# Designing a minibinder against a pentapeptide repeat protein

The target was a pentapeptide repeat-containing protein from Gloeobacterales.

Target sequence: MQQPLAFDVRAFAARFLAQPAPDRLRTLQQLGLSRYSLFLTQMALTPANIVVAARFLGNPDRVKFPDLRGVELAGLDLSGVNWIRGDLSSADLHHCKLIRADLLFVRFDRANLSGADLGGATLNETRWSGTLVDGCHFGTGHGLTAAQRYDLQARGGQFAKGDFANAQP

Starting binder sequence: EPSLAERIVEYLIEMYREKGRGNISREEIEEVFDVIFNNEDEFSDEELDFIFELIKLILNGASDEEVEELLAKL

Computed backbone of the complex, before any changes:
């Protein structure tokens, strides 16, 4: 269901982000956006997040790949999130839990994933240009190429010891 | 007539069967994503979830049995 055409979508997004999670979930269900509820119900009310939420709320029938550029989700537990082919460029994800997240084809260009936990995440075809990963836990790094693994480790990313079973410590 | 979602699934399965695990290119998967993006109104969330699960299985080297098990849910 679309919102009235006469209204400012950013004002709607600000009101949405001011609501508690159960009220947000109801709105998302009415708009057909339930697949994105894990993060939309937890997002803090910030100027950056108003812009992000407006992308979903303003065009709910056209949001098939999440556009999360510039989103501020630091410290949240988003384990199991499906962000396949999503754009997380410049996102603030530091100290997020993204355990077993589906991150195939995600862009993390210039994002902050410092201290985040990506254990068990699927990372095939991800992009990491300029990404802050100091203290980020990658678990086994499933889906990363050897070159990506080396580069992320050099930037302070951490891989589970089982990843190095055949390598000298 | 098969839906666009059904055509995508058939395309992915044929490519997987012809090329085998690990030989499906990034460009081929991006073509699927471009079709979805350019035809947003033609896909239910359930159809997209199924397509994404199939892509994940293919890219992660799932066995033929795992792929057939997913297809049986259709």
């Amino acid at each position: 269901m679309q919102q009235p055409l006469a209204f400012d979508v950013r004002a709607f997004a600000a009101r949405f982000l001011a609501q508690p999670a159960p009220d947000r979930l109801r709105t998302l269900q009415q708009l057909g956006l339930s697949r994105y509820s894990l993060f939309l119900t937890q997002m803090a009310l910030t100027p950056a997040n108003i812009v992000v939420a407006a992308r979903f709320l303003g065009n709910p029938d056209r949001v098939k790949f999440p556009d999360l550029r510039g989103v501020e989700l630091a410290g949240l537990d988003l384990s199991g999130v499906n962000w396949i082919r999503g754009d997380l460029s410049s996102a603030d994800l530091h100290h997020c839990k993204l355990i077993r997240a589906d991150l195939l084809f995600v862009r993390f260009d210039r994002a902050n994933l410092s201290g985040a936990d990506l254990g068990g995440a699927t990372l095939n075809e991800t992009r990491w240009s300029g990404t802050l990963v100091d203290g980020c836990h990658f678990g086994t790094g499933h889906g990363l190429t050897a070159a990506q693994r080396y580069d992320l480790q050099a930037r302070g990313g951490q891989f589970a010891k089982g990843d190095f079973a055949n390598a000298q410590p | 007539e098969p839906s666009l979602a059904e055509r995508i699934v058939e395309y992915l399965i044929e490519m997987y069967r012809e090329k085998g695990r690990g030989n499906i290119s990034r460009e081929e998967i991006e073509e699927v994503f471009d079709v979805i993006f350019n035809n947003e109104d033609e896909f239910s969330d359930e159809e997209l979830d199924f397509i994404f699960e199939l892509i994940k299985l293919i890219l992660n080297g799932a066995s033929d049995e795992e792929v057939e098990e997913l297809l049986a849910k259709l």

Every structure described here, and every gain, loss or lack of change in affinity, was computed rather than measured.

## Design 1. Glutamate 40 to glutamine

Changing glutamate 40 to glutamine, in the binder's second helix, increased predicted affinity. The glutamate had formed a salt bridge with the target's Arg62. Glutamine gave up that charge pair but still lay against Arg62, reached the target's Lys64, and hydrogen-bonded to the target backbone at Val63 and Lys64. Binder Asp45 also gained a salt bridge to Lys64.

An amide can donate as well as accept hydrogen bonds, which may suit the exposed backbone of this target loop. The substitution was carried forward.

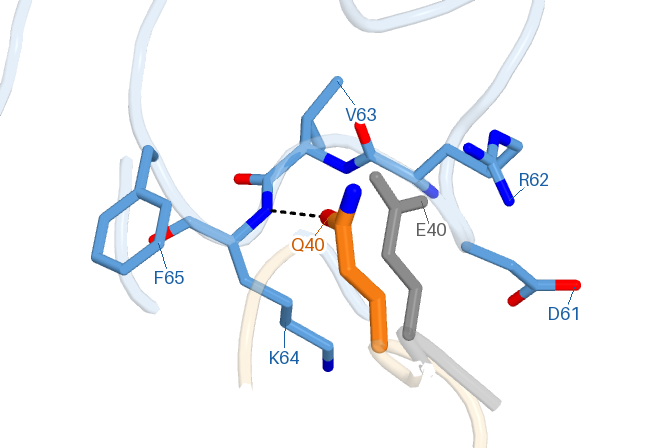
Glutamate 40 to glutamine beside target residues Asp61 to Phe65, with the old side chain gray, the new one orange and the target's residues blue. These views use one predicted model apiece and draw its polar contacts as dashes; the description keeps to bonds found in a majority of the models.

## Design 2. Lysine 56 to methionine

In the third helix, lysine 56 to methionine was predicted to weaken binding greatly. The lysine had rested against the target's Asp102 and Leu104, forming a salt bridge with the aspartate. Methionine kept both neighbors and added target Ile84 and Thr122, but it had no charge to offer. The wider packing apparently could not make up for leaving Asp102 without its partner, and lysine was retained.

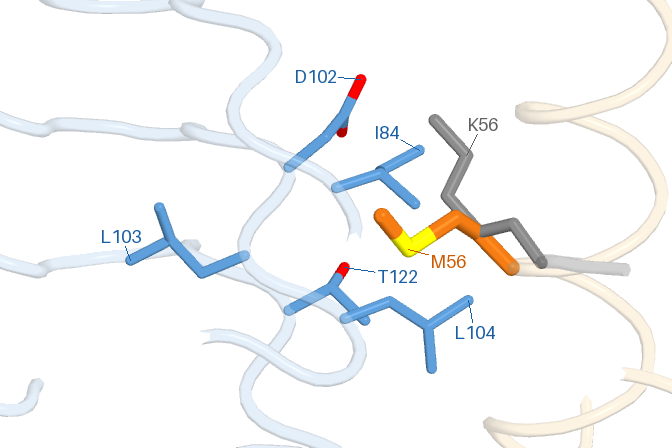
Lysine 56 to methionine, with target Ile84, Asp102, Leu104 and Thr122.

## Design 3. Positions 30, 45 and 56

This design combined glutamate 30 to alanine, aspartate 45 to arginine and lysine 56 to leucine, and it scored far below the best design so far. Each original residue had been paired with an opposite charge on the target: Glu30 with Arg85, Asp45 with Arg35 and Lys64, and Lys56 with Asp102.

The variant could not be placed reliably on the target, so its contacts were unknown. Removing these pairs and putting arginine near positive residues were plausible causes, although their shares could not be separated. None of the substitutions was kept.

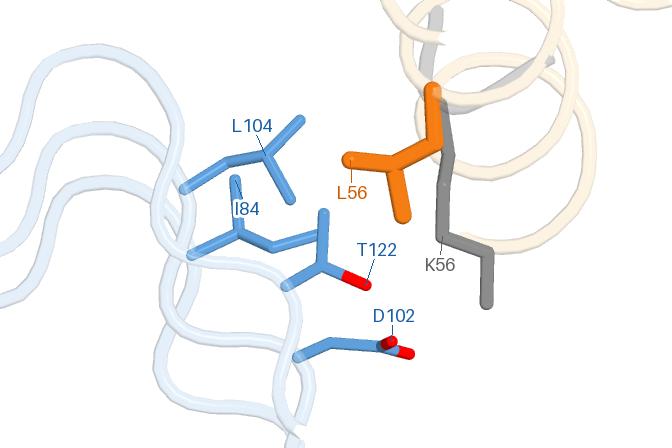
Lysine 56 to leucine, with the variant laid onto the earlier design's pose near target Ile84, Asp102, Leu104 and Thr122.

## Design 4. Phenylalanine 52 to glutamine

Phenylalanine 52 to glutamine, in the third helix, was predicted to be advantageous. The ring had packed against the target's Phe65 and Ile84. Glutamine kept the Ile84 contact and hydrogen-bonded to target Asn82, while binder Glu30 lost its salt bridge to target Arg85. Position 52 seemed to lie at the border of a hydrophobic patch, where a side chain could both pack and meet a polar partner. This became the best design so far.

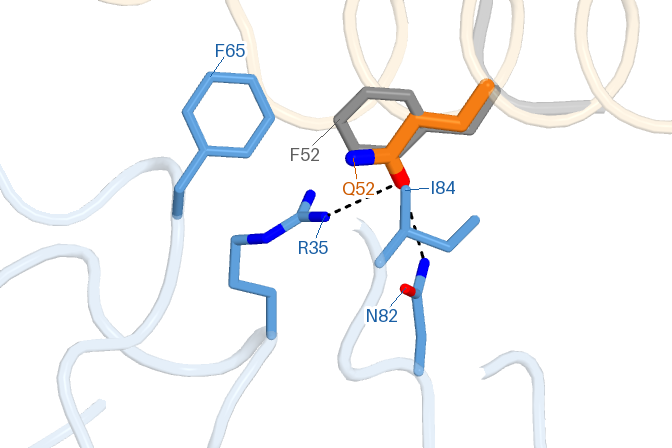
Phenylalanine 52 to glutamine among target Arg35, Phe65, Asn82 and Ile84.

## Design 5. Leucine 74 to alanine

At the binder's C-terminus, leucine 74 to alanine left predicted affinity about the same. Neither side chain made lasting contact with the target. Elsewhere, binder Leu59 lost its contact with target Phe105 and binder Asn60 its hydrogen bond to target Asn124, at no evident cost. The substitution was not adopted.

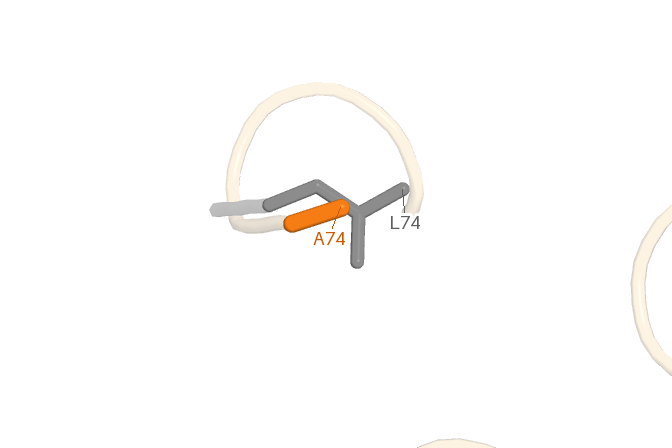
Leucine 74 to alanine, with no target residue near enough to be drawn.

## Design 6. Positions 41, 45 and 59

Together, aspartate 41 to asparagine, aspartate 45 to tyrosine and leucine 59 to threonine decreased predicted affinity. Position 41 only grazed the target in either form. Tyr45 lay against the target's Arg35, Val63 and Lys64 and hydrogen-bonded to its backbone at Pro60 and Val63, but the aspartate's salt bridges to Arg35 and Lys64 were gone. Thr59 lacked the leucine's contact with target Phe105.

Either loss might have outweighed the new hydrogen bonds, and the set was discarded.

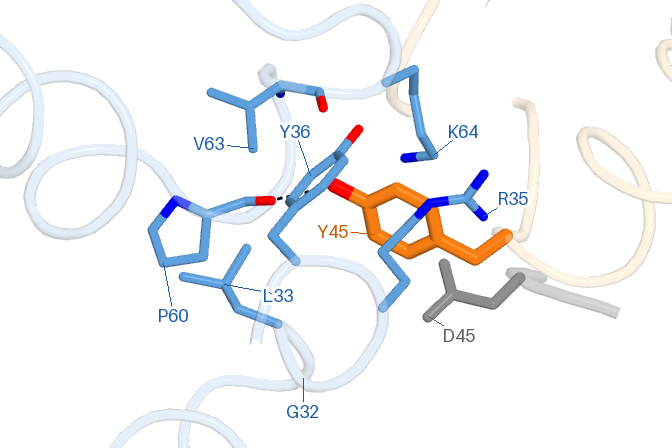
Aspartate 45 to tyrosine, with target residues including Arg35, Pro60, Val63 and Lys64.

## Design 7. Positions 33 and 56

Pairing phenylalanine 33 to leucine with lysine 56 to arginine was predicted to be severely damaging. From the second helix, Phe33 had touched the target's Phe65, Ile84, Arg85 and Phe105, while Lys56 had paired with target Asp102. No dependable model of the new complex emerged. Leucine may have been too small to span the patch, or the bulkier arginine may have fitted poorly despite its conserved charge. Both original residues stayed.

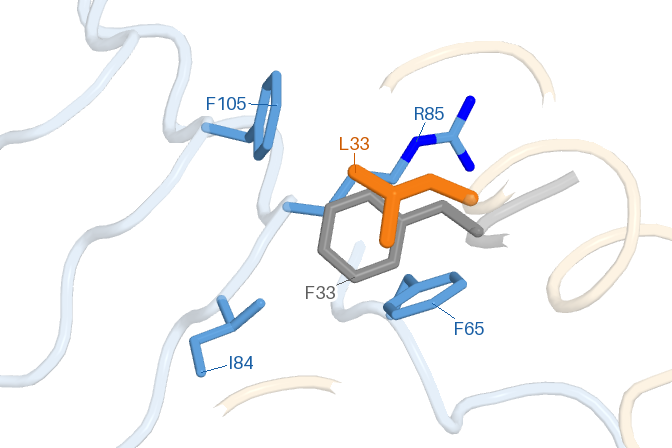
Phenylalanine 33 to leucine, with target Phe65, Ile84, Arg85 and Phe105.

## Design 8. Arginine 26 to lysine

Arginine 26 to lysine, early in the second helix, was predicted to be tolerated, with no clear gain. Both side chains lay against the target's Phe105 and Glu125. Lysine avoided the arginine's close approach to the positive target Arg127, but binder Leu59 and Asn60 lost their respective contacts with target Phe105 and Asn124. The best design so far was unchanged.

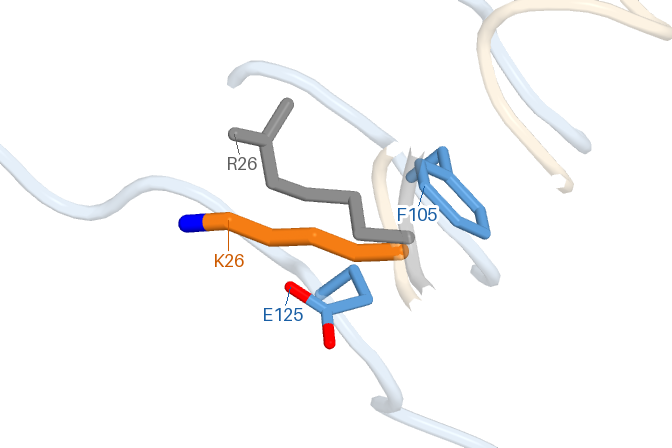
Arginine 26 to lysine beside target Phe105 and Glu125.

## Design 9. Positions 23 and 26

When asparagine 23 to proline accompanied arginine 26 to lysine, predicted affinity increased. Lys26 again touched target Phe105 and Glu125 without crowding Arg127, and position 23, in the loop before the second helix, had no persistent target contact before or after.

Because the lysine alone had been neutral, the gain pointed to the proline, by itself or in combination. The contacts did not explain it, although proline restricts the backbone and may have steadied the loop. Both substitutions were carried forward.

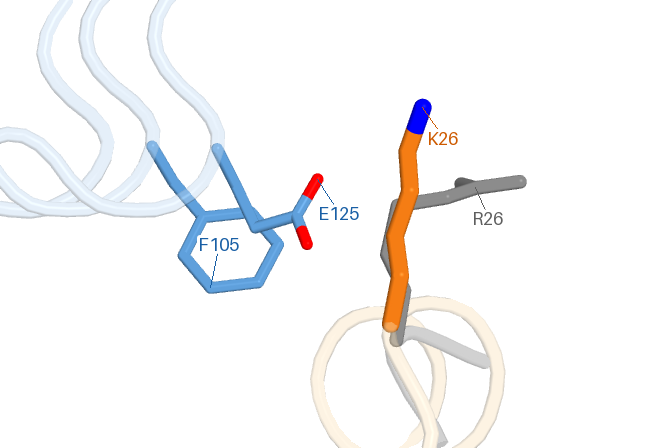
The arginine 26 to lysine substitution of this pair, with target Phe105 and Glu125.

## Design 10. Positions 19, 29 and 32

Lysine 19 to asparagine, isoleucine 29 to alanine and valine 32 to alanine were jointly expected to hurt binding. Only position 29 steadily touched the target, meeting its Phe105 as either isoleucine or alanine. Binder Asn60 lost a hydrogen bond to target His142, while binder Lys56 and Leu59 gained packing. Trimming two hydrophobic side chains from the second helix may have loosened the binder's own fold, but no single cause was isolated. The design was set aside.

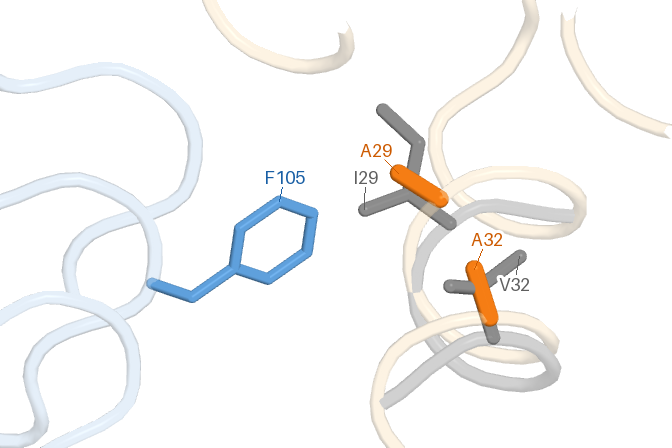
Isoleucine 29 to alanine and valine 32 to alanine, with target Phe105.

## Design 11. Positions 41, 48 and 58

With aspartate 41 to proline, leucine 48 to valine and isoleucine 58 to leucine, the binder scored above the best design so far. Pro41, like the aspartate, only brushed target Asp61, and position 58 stayed off the interface. In the third helix, Leu48 had contacted the target's Arg35, Lys64 and Phe65, whereas valine reached only Lys64.

Binder Asp34 also lost its salt bridge to target Arg85, and binder Glu53 came near the like-charged target Asp102. These contacts did not account for the improvement. All three substitutions were kept.

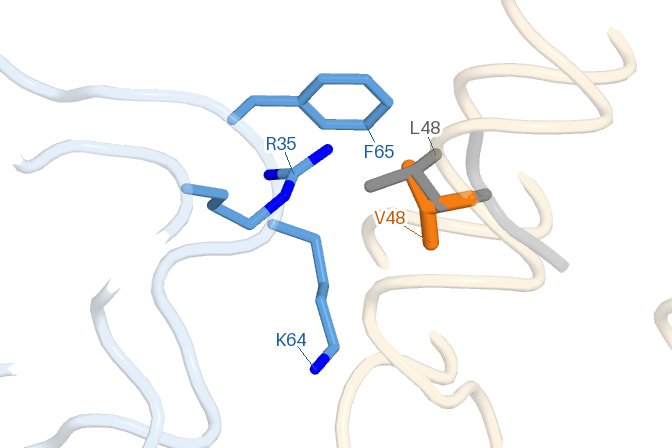
Leucine 48 to valine near target Arg35, Lys64 and Phe65.

## Design 12. Positions 26 and 40

Lysine 26 to arginine, combined with glutamine 40 to aspartate, sharply decreased predicted affinity. Arg26 kept the lysine's contacts, which by now included a salt bridge to target Glu125. Asp40 retained hydrogen bonds to the target backbone and formed a salt bridge with target Lys64, while binder Asp45 lost its own bridge to that lysine.

The contacts gave no clear reason for so large a drop. Taken with design 1, the result suggested that a negative charge at position 40 was costly, perhaps because it must shed water to fit there, but the arginine could also have contributed. Neither change was adopted.

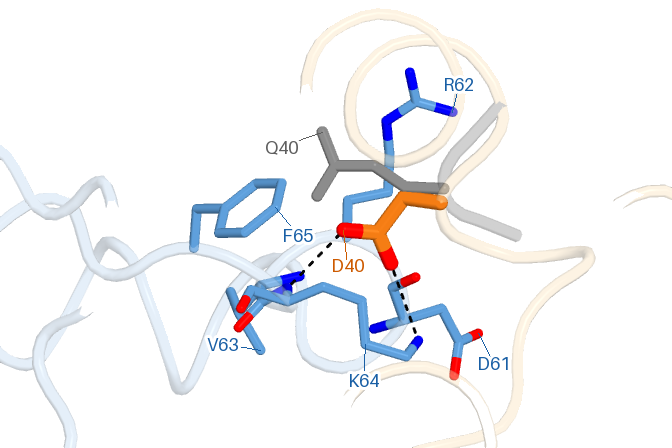
Glutamine 40 to aspartate beside target residues Asp61 to Phe65.

## Design 13. Positions 37, 43 and 68

The combination of phenylalanine 37 to aspartate, phenylalanine 43 to valine and glutamate 68 to alanine was predicted to weaken binding. Asp37 still touched target Phe65 and gained a salt bridge to target Arg85, though a carboxylate is generally a poorer partner for an aromatic ring than another ring is. Val43 preserved a backbone hydrogen bond to target Lys64, and position 68, in the fourth helix, lay off the interface. The loss could not be assigned to one substitution, and none was retained.

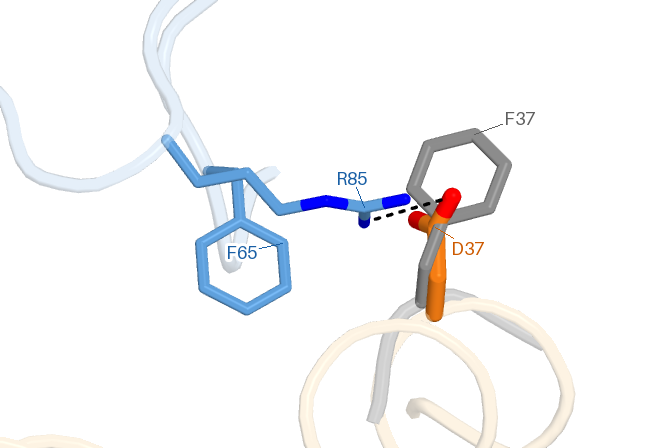
Phenylalanine 37 to aspartate, with target Phe65 and Arg85.

## Design 14. Positions 29 and 36

A design carrying isoleucine 29 to alanine and isoleucine 36 to valine scored far below the best design so far. Both shortened side chains in the second helix still reached their target partners, Phe105 for Ala29 and Phe65 for Val36, and some contacts were even gained elsewhere. Less hydrophobic bulk against the two rings may have mattered, but the pattern of contacts did not explain the size of the effect. Both isoleucines stayed.

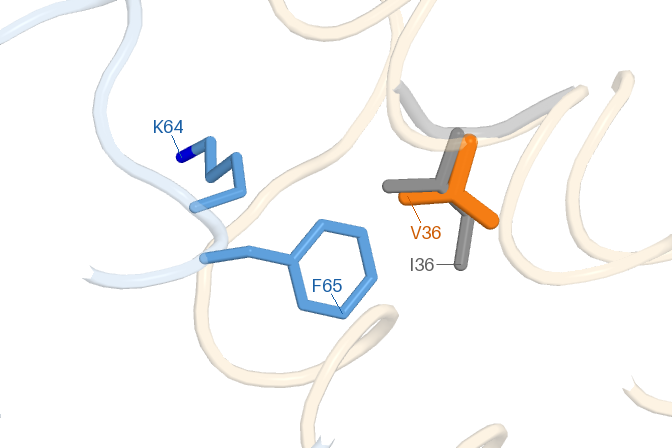
Isoleucine 36 to valine near target Lys64 and Phe65.

## Design 15. Aspartate 34 to lysine

On its own, aspartate 34 to lysine was expected to hurt binding badly. In the best design so far this second-helix aspartate made only glancing contact with target Arg85, but in several related models the two formed a salt bridge. The lysine variant had no reliable bound arrangement. Repulsion from Arg85 was the likely cause, since charges act beyond the range of direct contact. Aspartate was kept.

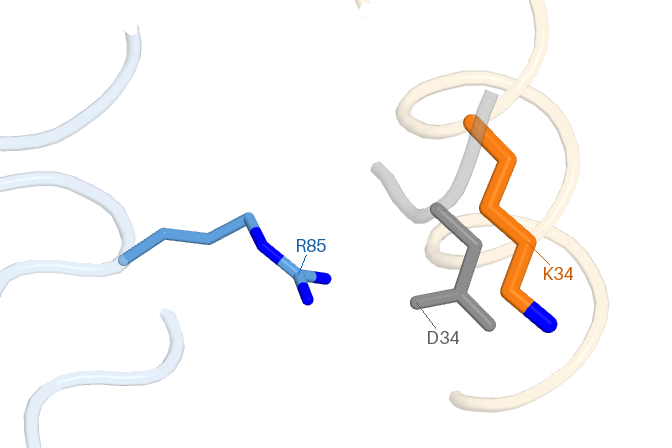
Aspartate 34 to lysine, with target Arg85.

## Design 16. Positions 16, 29 and 74

Tyrosine 16 to tryptophan, isoleucine 29 to alanine and leucine 74 to alanine together scored level with the best design so far. Positions 16 and 74 made no lasting target contact. Ala29 still met target Phe105, and binder Leu59 regained its contact with that ring.

Alanine at position 29 was therefore not always damaging. Its companion substitutions may have caused the losses in designs 10 and 14, or those here may have compensated for it. The set was not carried forward.

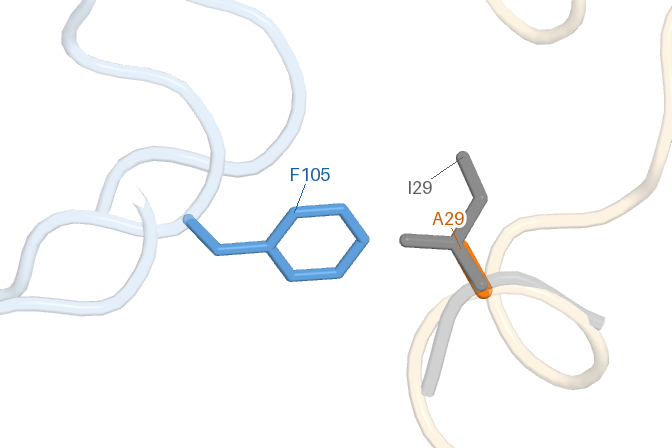
Isoleucine 29 to alanine beside target Phe105.

## Design 17. Phenylalanine 43 to valine

Made alone, phenylalanine 43 to valine decreased predicted affinity. This residue, in the loop between the second and third helices, hydrogen-bonded to target Lys64 through its backbone with either side chain. No lost contact explained the result, but the ring may have supported the loop's shape. The substitution was dropped, and its effect suggested that it could account for some or all of the loss in design 13.

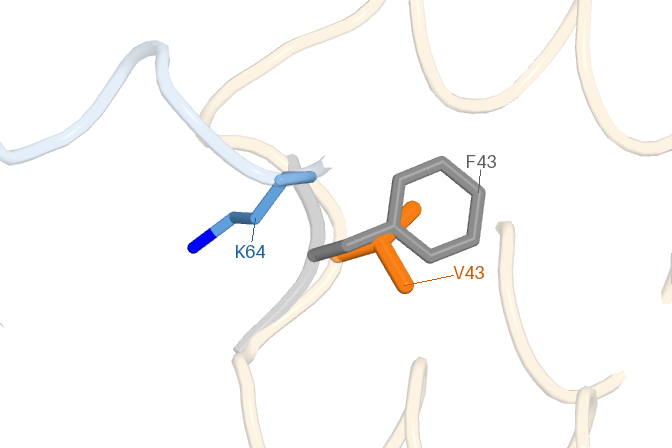
Phenylalanine 43 to valine beside target Lys64.

## The final design and what the target favors

Design 11 was the best overall and scored far above the starting binder. It carried Pro23, Lys26, Gln40, Pro41, Val48, Gln52 and Leu58.

Final sequence: EPSLAERIVEYLIEMYREKGRGPISKEEIEEVFDVIFNNQPEFSDEEVDFIQELIKLLLNGASDEEVEELLAKL

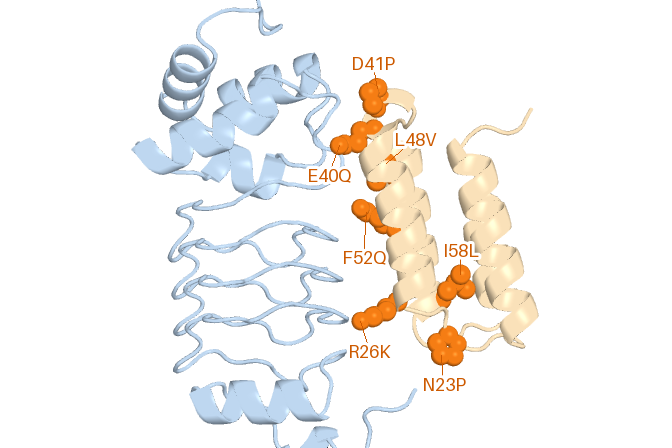
The final complex, with the target pale blue, the binder pale orange and the side chains that differ from the start as orange spheres.

The predictions favored a hydrophobic helix face over the target's Phe65, Ile84 and Phe105, with binder Phe33 at the center and Ile29, Ile36 and Phe37 around it. At the edges they favored neutral amides: Gln40 against the target backbone at Val63 and Lys64, and Gln52 against target Asn82. Complementary charges completed the interface, with binder Lys56 paired to target Asp102, Lys26 to Glu125, Asp45 to Lys64 and Asp49 to Arg35. Proline at binder position 23 and phenylalanine at 43 were also preferred, possibly for shaping the loops.

The clearest predicted liabilities in the binder were an uncharged residue at position 56, a positive charge at 34 and valine at 43. Combined substitutions argued more tentatively against aspartate at 40, removing the negative charge at 45, and shrinking the hydrophobic side chains at 33 and 36.